# Shaping a nanobody against a TfoX N-terminal domain protein

The surface this nanobody covers is a patch of strands and loops in which exposed aromatic rings lie among arginines and lysines. It belongs to a TfoX N-terminal domain-containing protein from Paraburkholderia, and the sequence used here may represent just one domain.

Target sequence: MDASRLEHSAALLVALRVAACRHDRIVERKVFGCPSFFVGQRMMACVYGEQIALKLPQLAVTALLETHGCTVFQPFGRRPMPRWLAFGADSPAFASLEDLFEESLSFVSELPTKE

Starting nanobody (VHH): EVQLVESGGGVVQPGGSLRLSCAASGFSISSYNMHWVRQAPGKGPEWVSSIDRDGGSTLYADSVKGRFTISRDNSKNTLYLQMNSLRPEDTALYYCARTLPLEDDDNPDNLEFDYSSQGTLVTVSS

A model of the two together, with the target as the first chain:
Amino acid sequence: MDASRLEHSAALLVALRVAACRHDRIVERKVFGCPSFFVGQRMMACVYGEQIALKLPQLAVTALLETHGCTVFQPFGRRPMPRWLAFGADSPAFASLEDLFEESLSFVSELPTKE
Amino acid sequence: EVQLVESGGGVVQPGGSLRLSCAASGFSISSYNMHWVRQAPGKGPEWVSSIDRDGGSTLYADSVKGRFTISRDNSKNTLYLQMNSLRPEDTALYYCARTLPLEDDDNPDNLEFDYSSQGTLVTVSS
């Protein structure tokens, strides 16, 4: 069973957990086996294979797409998820992970909640 | 506690059929868009099908159109996937999942899942 799943980078997971541990309100759980981080009801970050994905304001995603190794997150073989930035450990964006994580947390925390 | 529990997986020959069930607890499926996602060995998740909250609109990946049917029974709080004319390439771990009902972000291409089941294995082999 587990041998059929996509493996996710342990190093990237450690990096996200370090960023997340600064905030008591962030909850980690798996979605489709992917380690994912939630604030309230909303996912803000996950590890997907060798990439970190972060939910960010559209303007920030657009600007960061000019950074080497950054792409719009596209995990399901469908259209990309427009407010989600993805990058790996070898992107310059990874050096800024803590700042980007804080921006994601701030952005997602301000989104309306319907339930 | 939100939970999604699947049943109905197993081994079947090509051309055969299976029906997957996904029983929800801790929430009412009547309030959520519901989905099937599958993961073939060594591959990432692939979206399979979606059904809206009241069942009036269904969507399917091109690879399964005409063979799979998604349905829901809100009175039993259960989502279904009827899989017919199965092929070896349908072999995968099948998950059911829900998306958060976000009114300001109600784009069907924005698949932000908040909970998924642990998956049930479907193996299609001769």

Numbering runs sequentially along each chain and follows no antibody scheme. Target residues are always labelled as such, and all others belong to the binder. Every structure and every effect on binding described here is a computational prediction, with no measurement behind it.

At the start, Val37, Pro45, Tyr95, Ala97, Phe113 and Ser116 gather around target Phe32. The long, acidic third complementarity-determining region (CDR3) forms salt bridges with target Lys55, Arg78, Arg79, Arg83 and Lys114. Each mutant is made from, and compared with, the best design so far, called the baseline. Its replacements carry forward only if it becomes the new baseline.

## CDR3 and the basic surface

If Leu100Glu + Phe113Met is introduced into CDR3, the binder is predicted to bind the target worse. Leu100 rests against target Gln41, whereas Glu100 forms a salt bridge with target Lys55. Met113 still touches target Phe32 and Phe76, though a flexible chain may fit these rings less well than another ring does. The salt bridge from Glu103 to target Lys114 and the backbone hydrogen bond from Asp114 to target Arg29 both disappear, so the new charge pair comes with several losses.

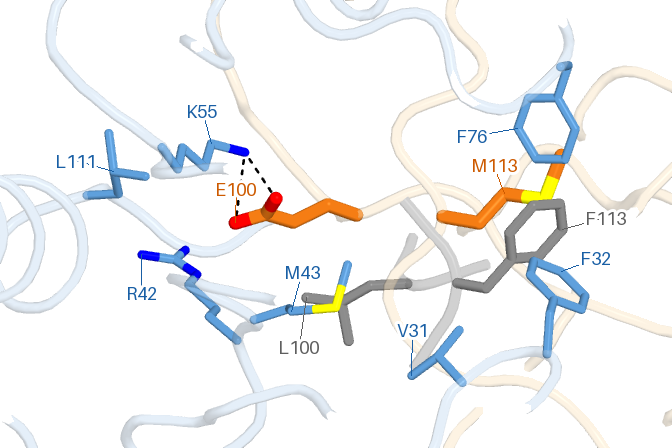
Leu100Glu + Phe113Met near target Phe32, Lys55 and Phe76, with old side chains gray, new ones orange and target residues blue. Here and below, any dashes link polar atoms that lie close in one sampled model; a bond that most other predictions lack is treated as absent in the text.

Predicted affinity following Phe113Tyr + Tyr115Glu turns out lower. Tyr113 keeps both aromatic partners, and Glu115 adds a salt bridge to the existing packing against target Arg29. Meanwhile, Glu103 moves from target Lys114 to target Arg42. A tyrosine face may suit target Arg29 better than a carboxylate does, but this mutant cannot separate the two replacements.

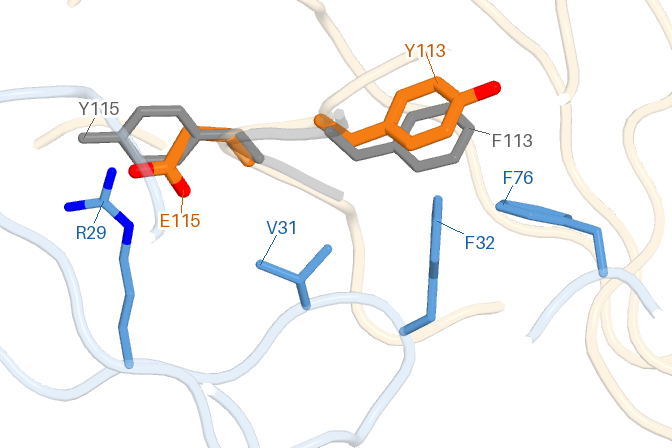
Phe113Tyr + Tyr115Glu beside target Arg29, Phe32 and Phe76.

The Asp105Gln + Asp109Tyr + Glu112Ile mutant is expected to bind far more weakly than the baseline. In the baseline, Asp105 pairs with target Arg83, Asp109 with target Arg78 and Arg79, and Glu112 with target Lys55. Glu112 also hydrogen-bonds to target Trp84. The mutant cannot be placed reliably on the target, plausibly because it loses three negative charges that face a positive surface.

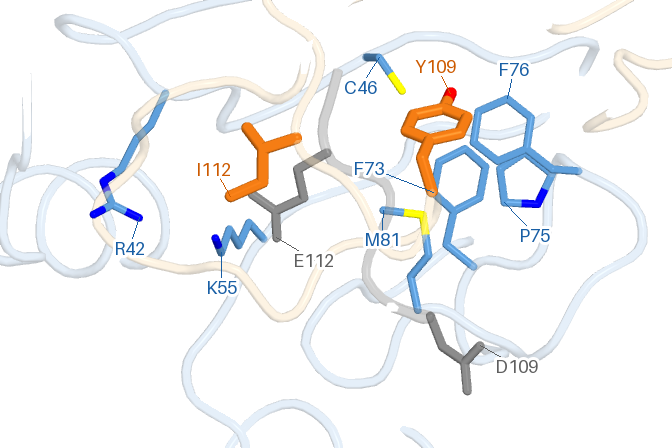
Asp109Tyr + Glu112Ile, overlaid on the baseline pose, near target Lys55, Phe76 and Met81.

If Tyr32His + Leu111Trp + Asp114Tyr is made, the modelled binder binds worse. Position 32, in CDR1, has no lasting contact with either side chain. Leu111 lies against target Arg78, while the larger Trp111 only grazes target Met81. Tyr114 meets target Phe38 in place of the backbone hydrogen bond to target Arg29. The binder also shifts on the target, perhaps to accommodate the added bulk.

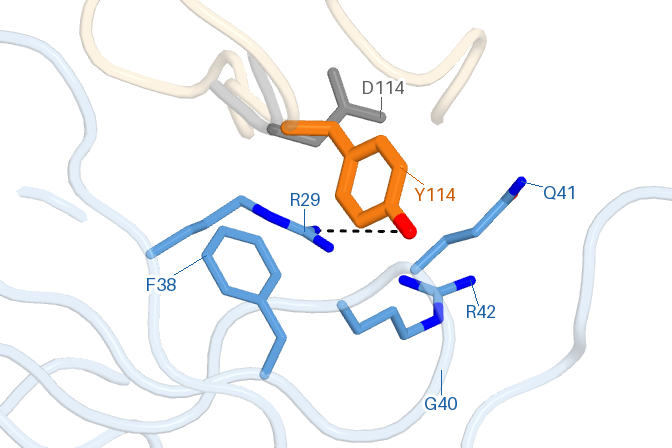
Asp114Tyr among target Arg29, Phe38 and Gln41.

Computed affinity following Glu103Gln + Pro108Gly is about unchanged, and the baseline stays. Gln103 gives up both packing and a salt bridge with target Lys114, while neither proline nor glycine at 108 holds a steady contact. The salt bridge appears dispensable here, as exposed charge pairs often are when water competes for both partners.

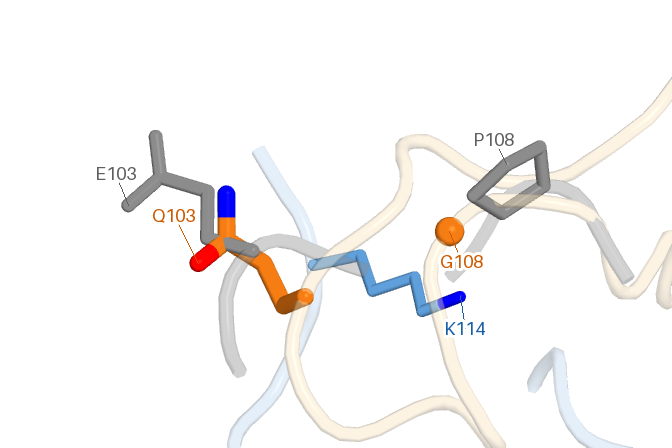
Glu103Gln + Pro108Gly with target Lys114.

The Asp109Ile + Glu112Asp mutant is predicted to show weaker binding than the baseline. Ile109 merely brushes target Arg79 and Met81, where aspartate makes two salt bridges. Asp112 retains its charge but loses target Lys55 and Trp84, which suggests that a side chain one carbon shorter cannot reach them. Either loss could account for the result.

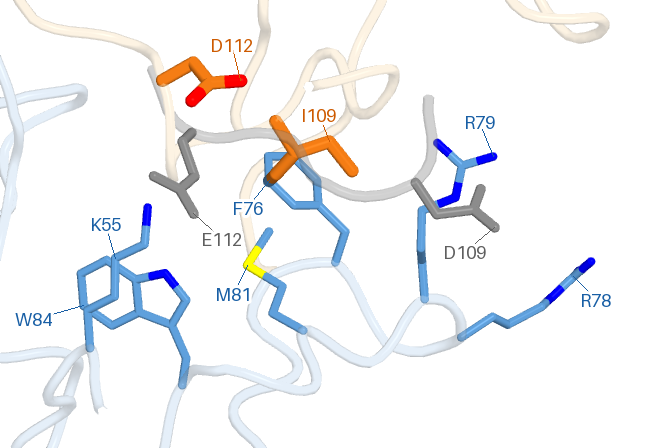
Asp109Ile + Glu112Asp near target Lys55, Arg78, Arg79 and Trp84.

## The aromatic patch and its borders

If Leu111Val + Phe113Tyr is made, the binder is predicted to bind better, and this mutant becomes the baseline. Val111 leaves target Arg78 and lightly touches target Met81, while Tyr113 stays against target Phe32 and Phe76. Elsewhere, Tyr115 gains a hydrogen bond to target Arg29, Pro45 reaches target Pro75, and Asp104 meets target Lys114. The pair may let the binder settle more snugly, though neither replacement is tested alone. Since Tyr113 is acceptable here, Glu115 looks the likelier liability in the earlier pairing.

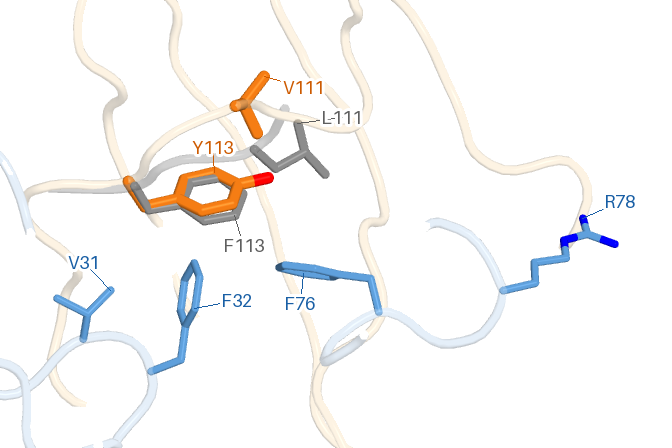
Leu111Val + Phe113Tyr beside target Phe32, Phe76 and Arg78.

Predicted affinity following Pro101Leu + Asn110Asp + Tyr113Asn turns out far lower. In the baseline, Pro101 touches target Lys114, Asn110 touches target Pro82, and Tyr113 contacts target Phe32 and Phe76. No dependable arrangement emerges for the mutant. Exchanging the ring at 113 for a small polar group is a plausible cause, although the other replacements may contribute.

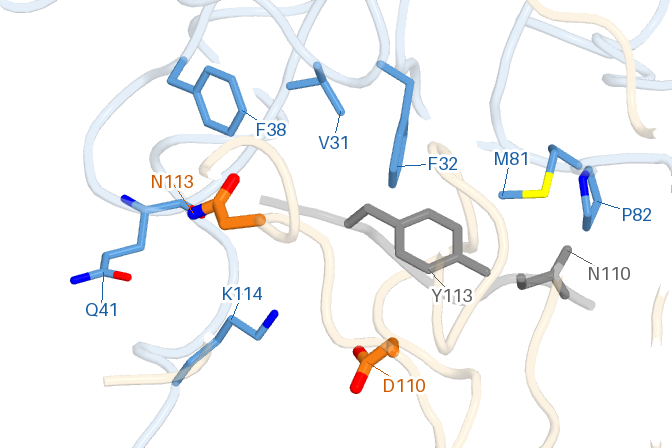
Asn110Asp + Tyr113Asn with target Phe32, Met81 and Pro82.

The Leu102Asn mutant is expected to bind on par with the baseline and is not carried forward. Leucine has no stable partner, whereas asparagine hydrogen-bonds to the backbone of target Glu115. Asp104, however, loses its contact with target Lys114. A bond to the last residue of a chain, which is often mobile, may be worth little.

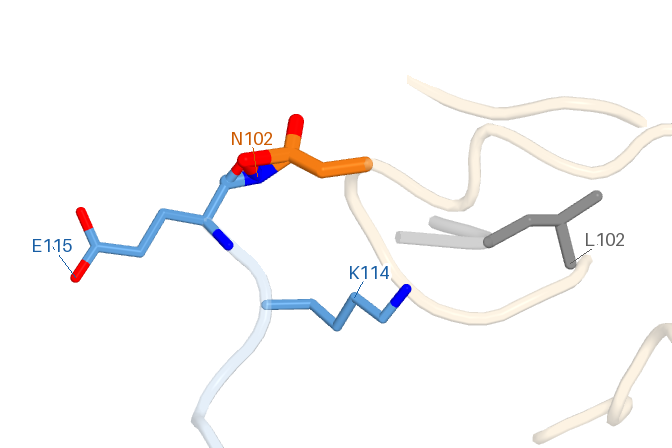
Leu102Asn near target Lys114 and Glu115, with the baseline binder overlaid on the mutant pose.

If Tyr113Pro + Asp114Glu is made, the binder is predicted to bind far worse. Its position on the target becomes uncertain, so any explanation rests on the old contacts. Proline removes the ring that meets target Phe32 and Phe76, and it restricts the backbone just beside the hydrogen bond from Asp114 to target Arg29. The longer acid at 114 may add to the disturbance.

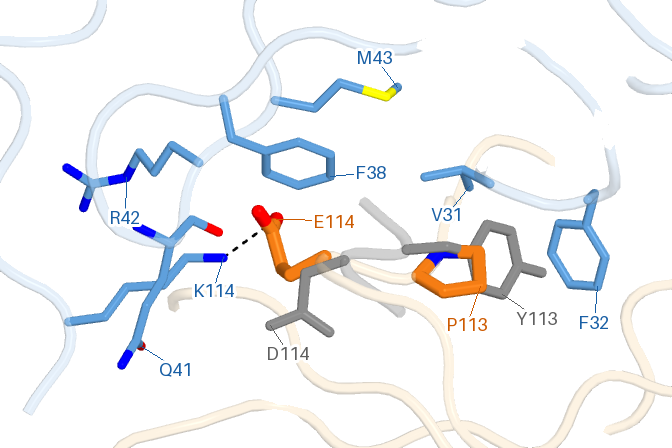
Tyr113Pro + Asp114Glu near target Val31, Phe32 and Phe38.

Modelled affinity following Glu103Gln + Tyr115Asp falls sharply. Gln103 still lies against target Lys114 but loses the salt bridge. Asp115 scarcely reaches target Arg29, which tyrosine holds through both packing and a hydrogen bond. Because Glu103Gln is tolerated in an earlier mutant, suspicion falls mainly on the loss of Tyr115.

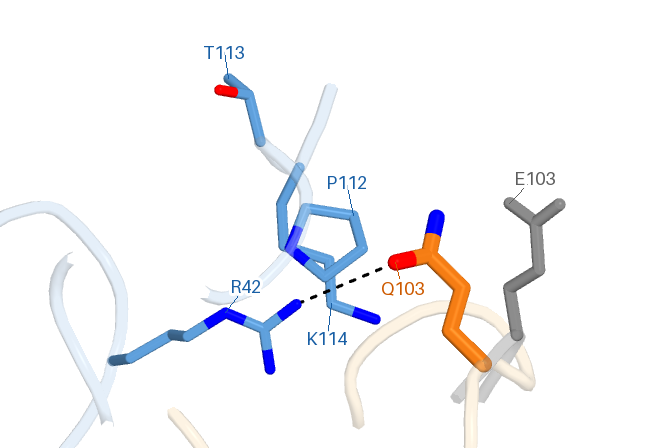
Glu103Gln with target Arg42, Pro112 and Lys114.

The Asp114Phe + Tyr115Asp mutant is predicted to show much weaker binding than the baseline. Phe114 rests on target Phe38 and Gln41 but lacks the backbone hydrogen bond to target Arg29, and Asp104 loses target Arg42 and Lys114. This time Asp115 does form a salt bridge with target Arg29. That pairing apparently cannot make up for what the original aspartate and tyrosine provide.

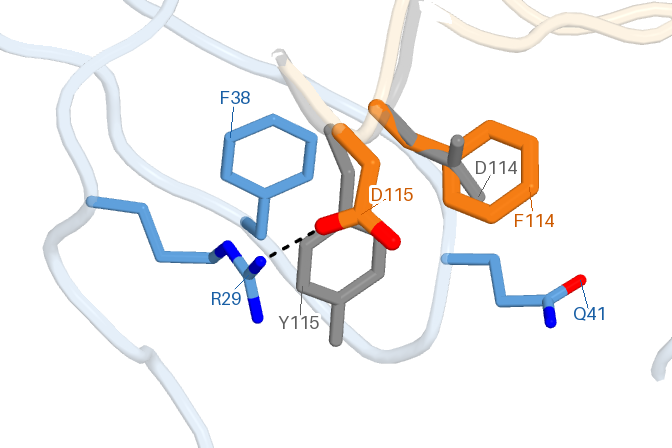
Asp114Phe + Tyr115Asp beside target Arg29, Phe38 and Gln41.

If Asp104Ser + Asn110His + Glu112Arg is made, the binder is expected to bind worse. Ser104 loses a salt bridge with target Arg42 and packing against target Lys114. His110 trades target Pro82 for a glancing contact with target Met81. Arg112 puts a positive charge beside target Lys55, turning an attraction into a likely repulsion, though its share of the loss is unknown.

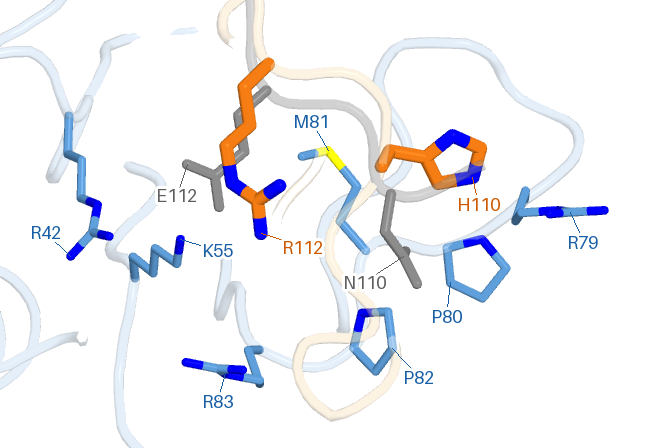
Asn110His + Glu112Arg near target Lys55, Met81 and Pro82.

Computed affinity following Asp114Leu alone turns out far lower, and the complex has no reliable geometry. The hydrogen bond from Asp114 to target Arg29 uses the binder's backbone, which leucine also has, so that contact does not explain the size of the effect. The aspartate side chain may help shape the base of CDR3 or complement the nearby positive charge.

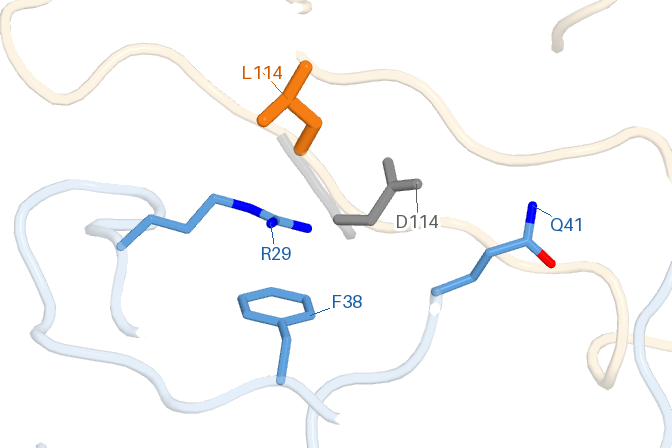
Asp114Leu, overlaid on the baseline pose, with target Arg29, Phe38 and Gln41.

The Asp114Arg mutant is also expected to bind far more weakly than the baseline, again without a trustworthy placement. Repulsion from target Arg29 is conceivable, but it cannot explain the similar result with neutral leucine. The simpler inference is that this position needs something aspartate supplies, such as a short, negatively charged side chain.

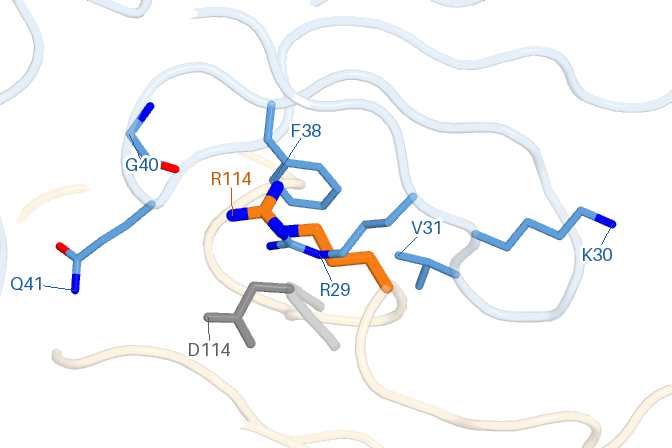
Asp114Arg, overlaid on the baseline pose, near target Arg29, Lys30 and Phe38.

## The target's proline-rich loop and C-terminal tail

If Asn110Gly is made, the binder is predicted to bind better, and Gly110 joins the baseline. Asparagine lies against target Pro82, whereas glycine only skims target Arg79. The gains appear among its neighbours: Asn107 hydrogen-bonds to target Arg83, Pro108 packs against the same arginine, and Asp109 forms a salt bridge with target Lys55. Glycine permits backbone angles that other residues disfavor, which probably lets this stretch of CDR3 fit the surface more closely.

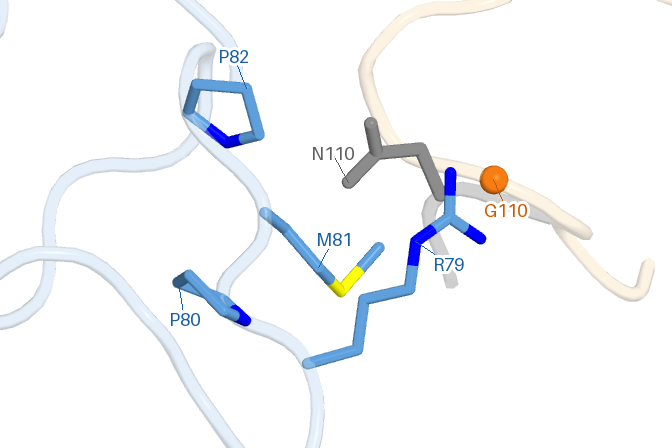
Asn110Gly beside target Arg79, Pro80, Met81 and Pro82.

Predicted affinity following Asp52Gln + Leu100Trp + Leu102Asn turns out higher, and all three replacements enter the baseline. Trp100 keeps leucine's contact with target Gln41 and extends to target Lys114 and Glu115. Asn102 makes only slight contact with target Glu115, and position 52, in CDR2, has no steady partner before or after. With Leu102Asn about neutral on its own earlier, the broad indole ring is a plausible source of the gain, but a contribution from the others cannot be excluded.

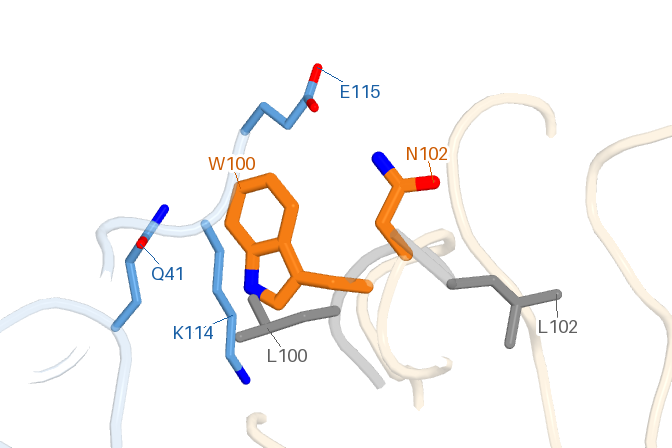
Leu100Trp + Leu102Asn with target Gln41, Lys114 and Glu115.

The Trp100Gly mutant is expected to show far weaker binding than the baseline. Glycine keeps none of tryptophan's contacts, although Pro101 now meets target Gln41 and Arg42. The losses spread along the loop, as Glu103 releases target Lys114 and both Asn107 and Pro108 leave target Arg83. This single replacement shows that the side chain at 100 matters in the model, perhaps for supporting the loop as well as for covering the target.

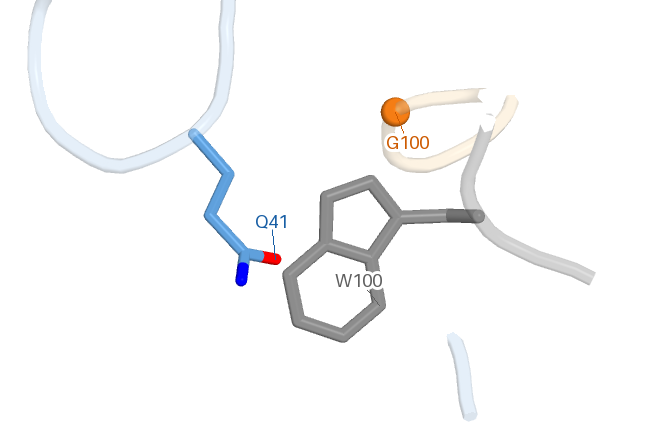
Trp100Gly near target Gln41, with the baseline binder overlaid on the mutant pose.

## The interface as a whole

The best design carries Asp52Gln + Leu100Trp + Leu102Asn + Asn110Gly + Leu111Val + Phe113Tyr. It is predicted to bind far better than the starting nanobody, and its interface is modelled with confidence.

Final sequence: EVQLVESGGGVVQPGGSLRLSCAASGFSISSYNMHWVRQAPGKGPEWVSSIQRDGGSTLYADSVKGRFTISRDNSKNTLYLQMNSLRPEDTALYYCARTWPNEDDDNPDGVEYDYSSQGTLVTVSS

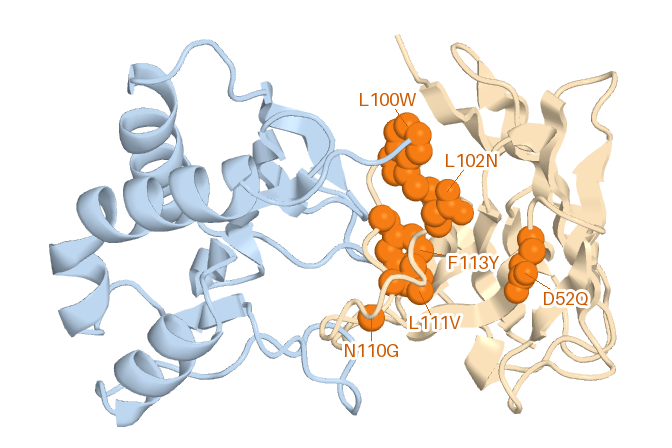
The final complex, with the target pale blue, the binder pale orange and side chains that differ from the start as orange spheres.

The predictions favor a binder that covers the target's exposed rings and places acids within reach of its basic residues. An aromatic side chain at 113 meets target Phe32 and Phe76, backed by Val37, Pro45, Tyr95, Ala97 and Ser116, framework residues that no mutant tests. Beside target Arg29, the preferred pair is Asp114 and Tyr115. Asp109 and Glu112 engage target Lys55 and Trp84, with Asp109 also pairing with target Arg83. Glycine at 110 appears to help its neighbours into place, and tryptophan at 100 spans target Gln41 and the target's tail.

The predictions are more tolerant at position 102 and, in one mutant, at 103 and 108. They disfavor replacing Asp114 or stripping the side chain from 100. They also go against every combination that removes the ring at 113, puts an acid at 100 or 115, or neutralizes, shortens or reverses the acid at 112. On this basic surface, they favor keeping the well-placed acids and aromatic rings over trading a packed side chain for one more salt bridge.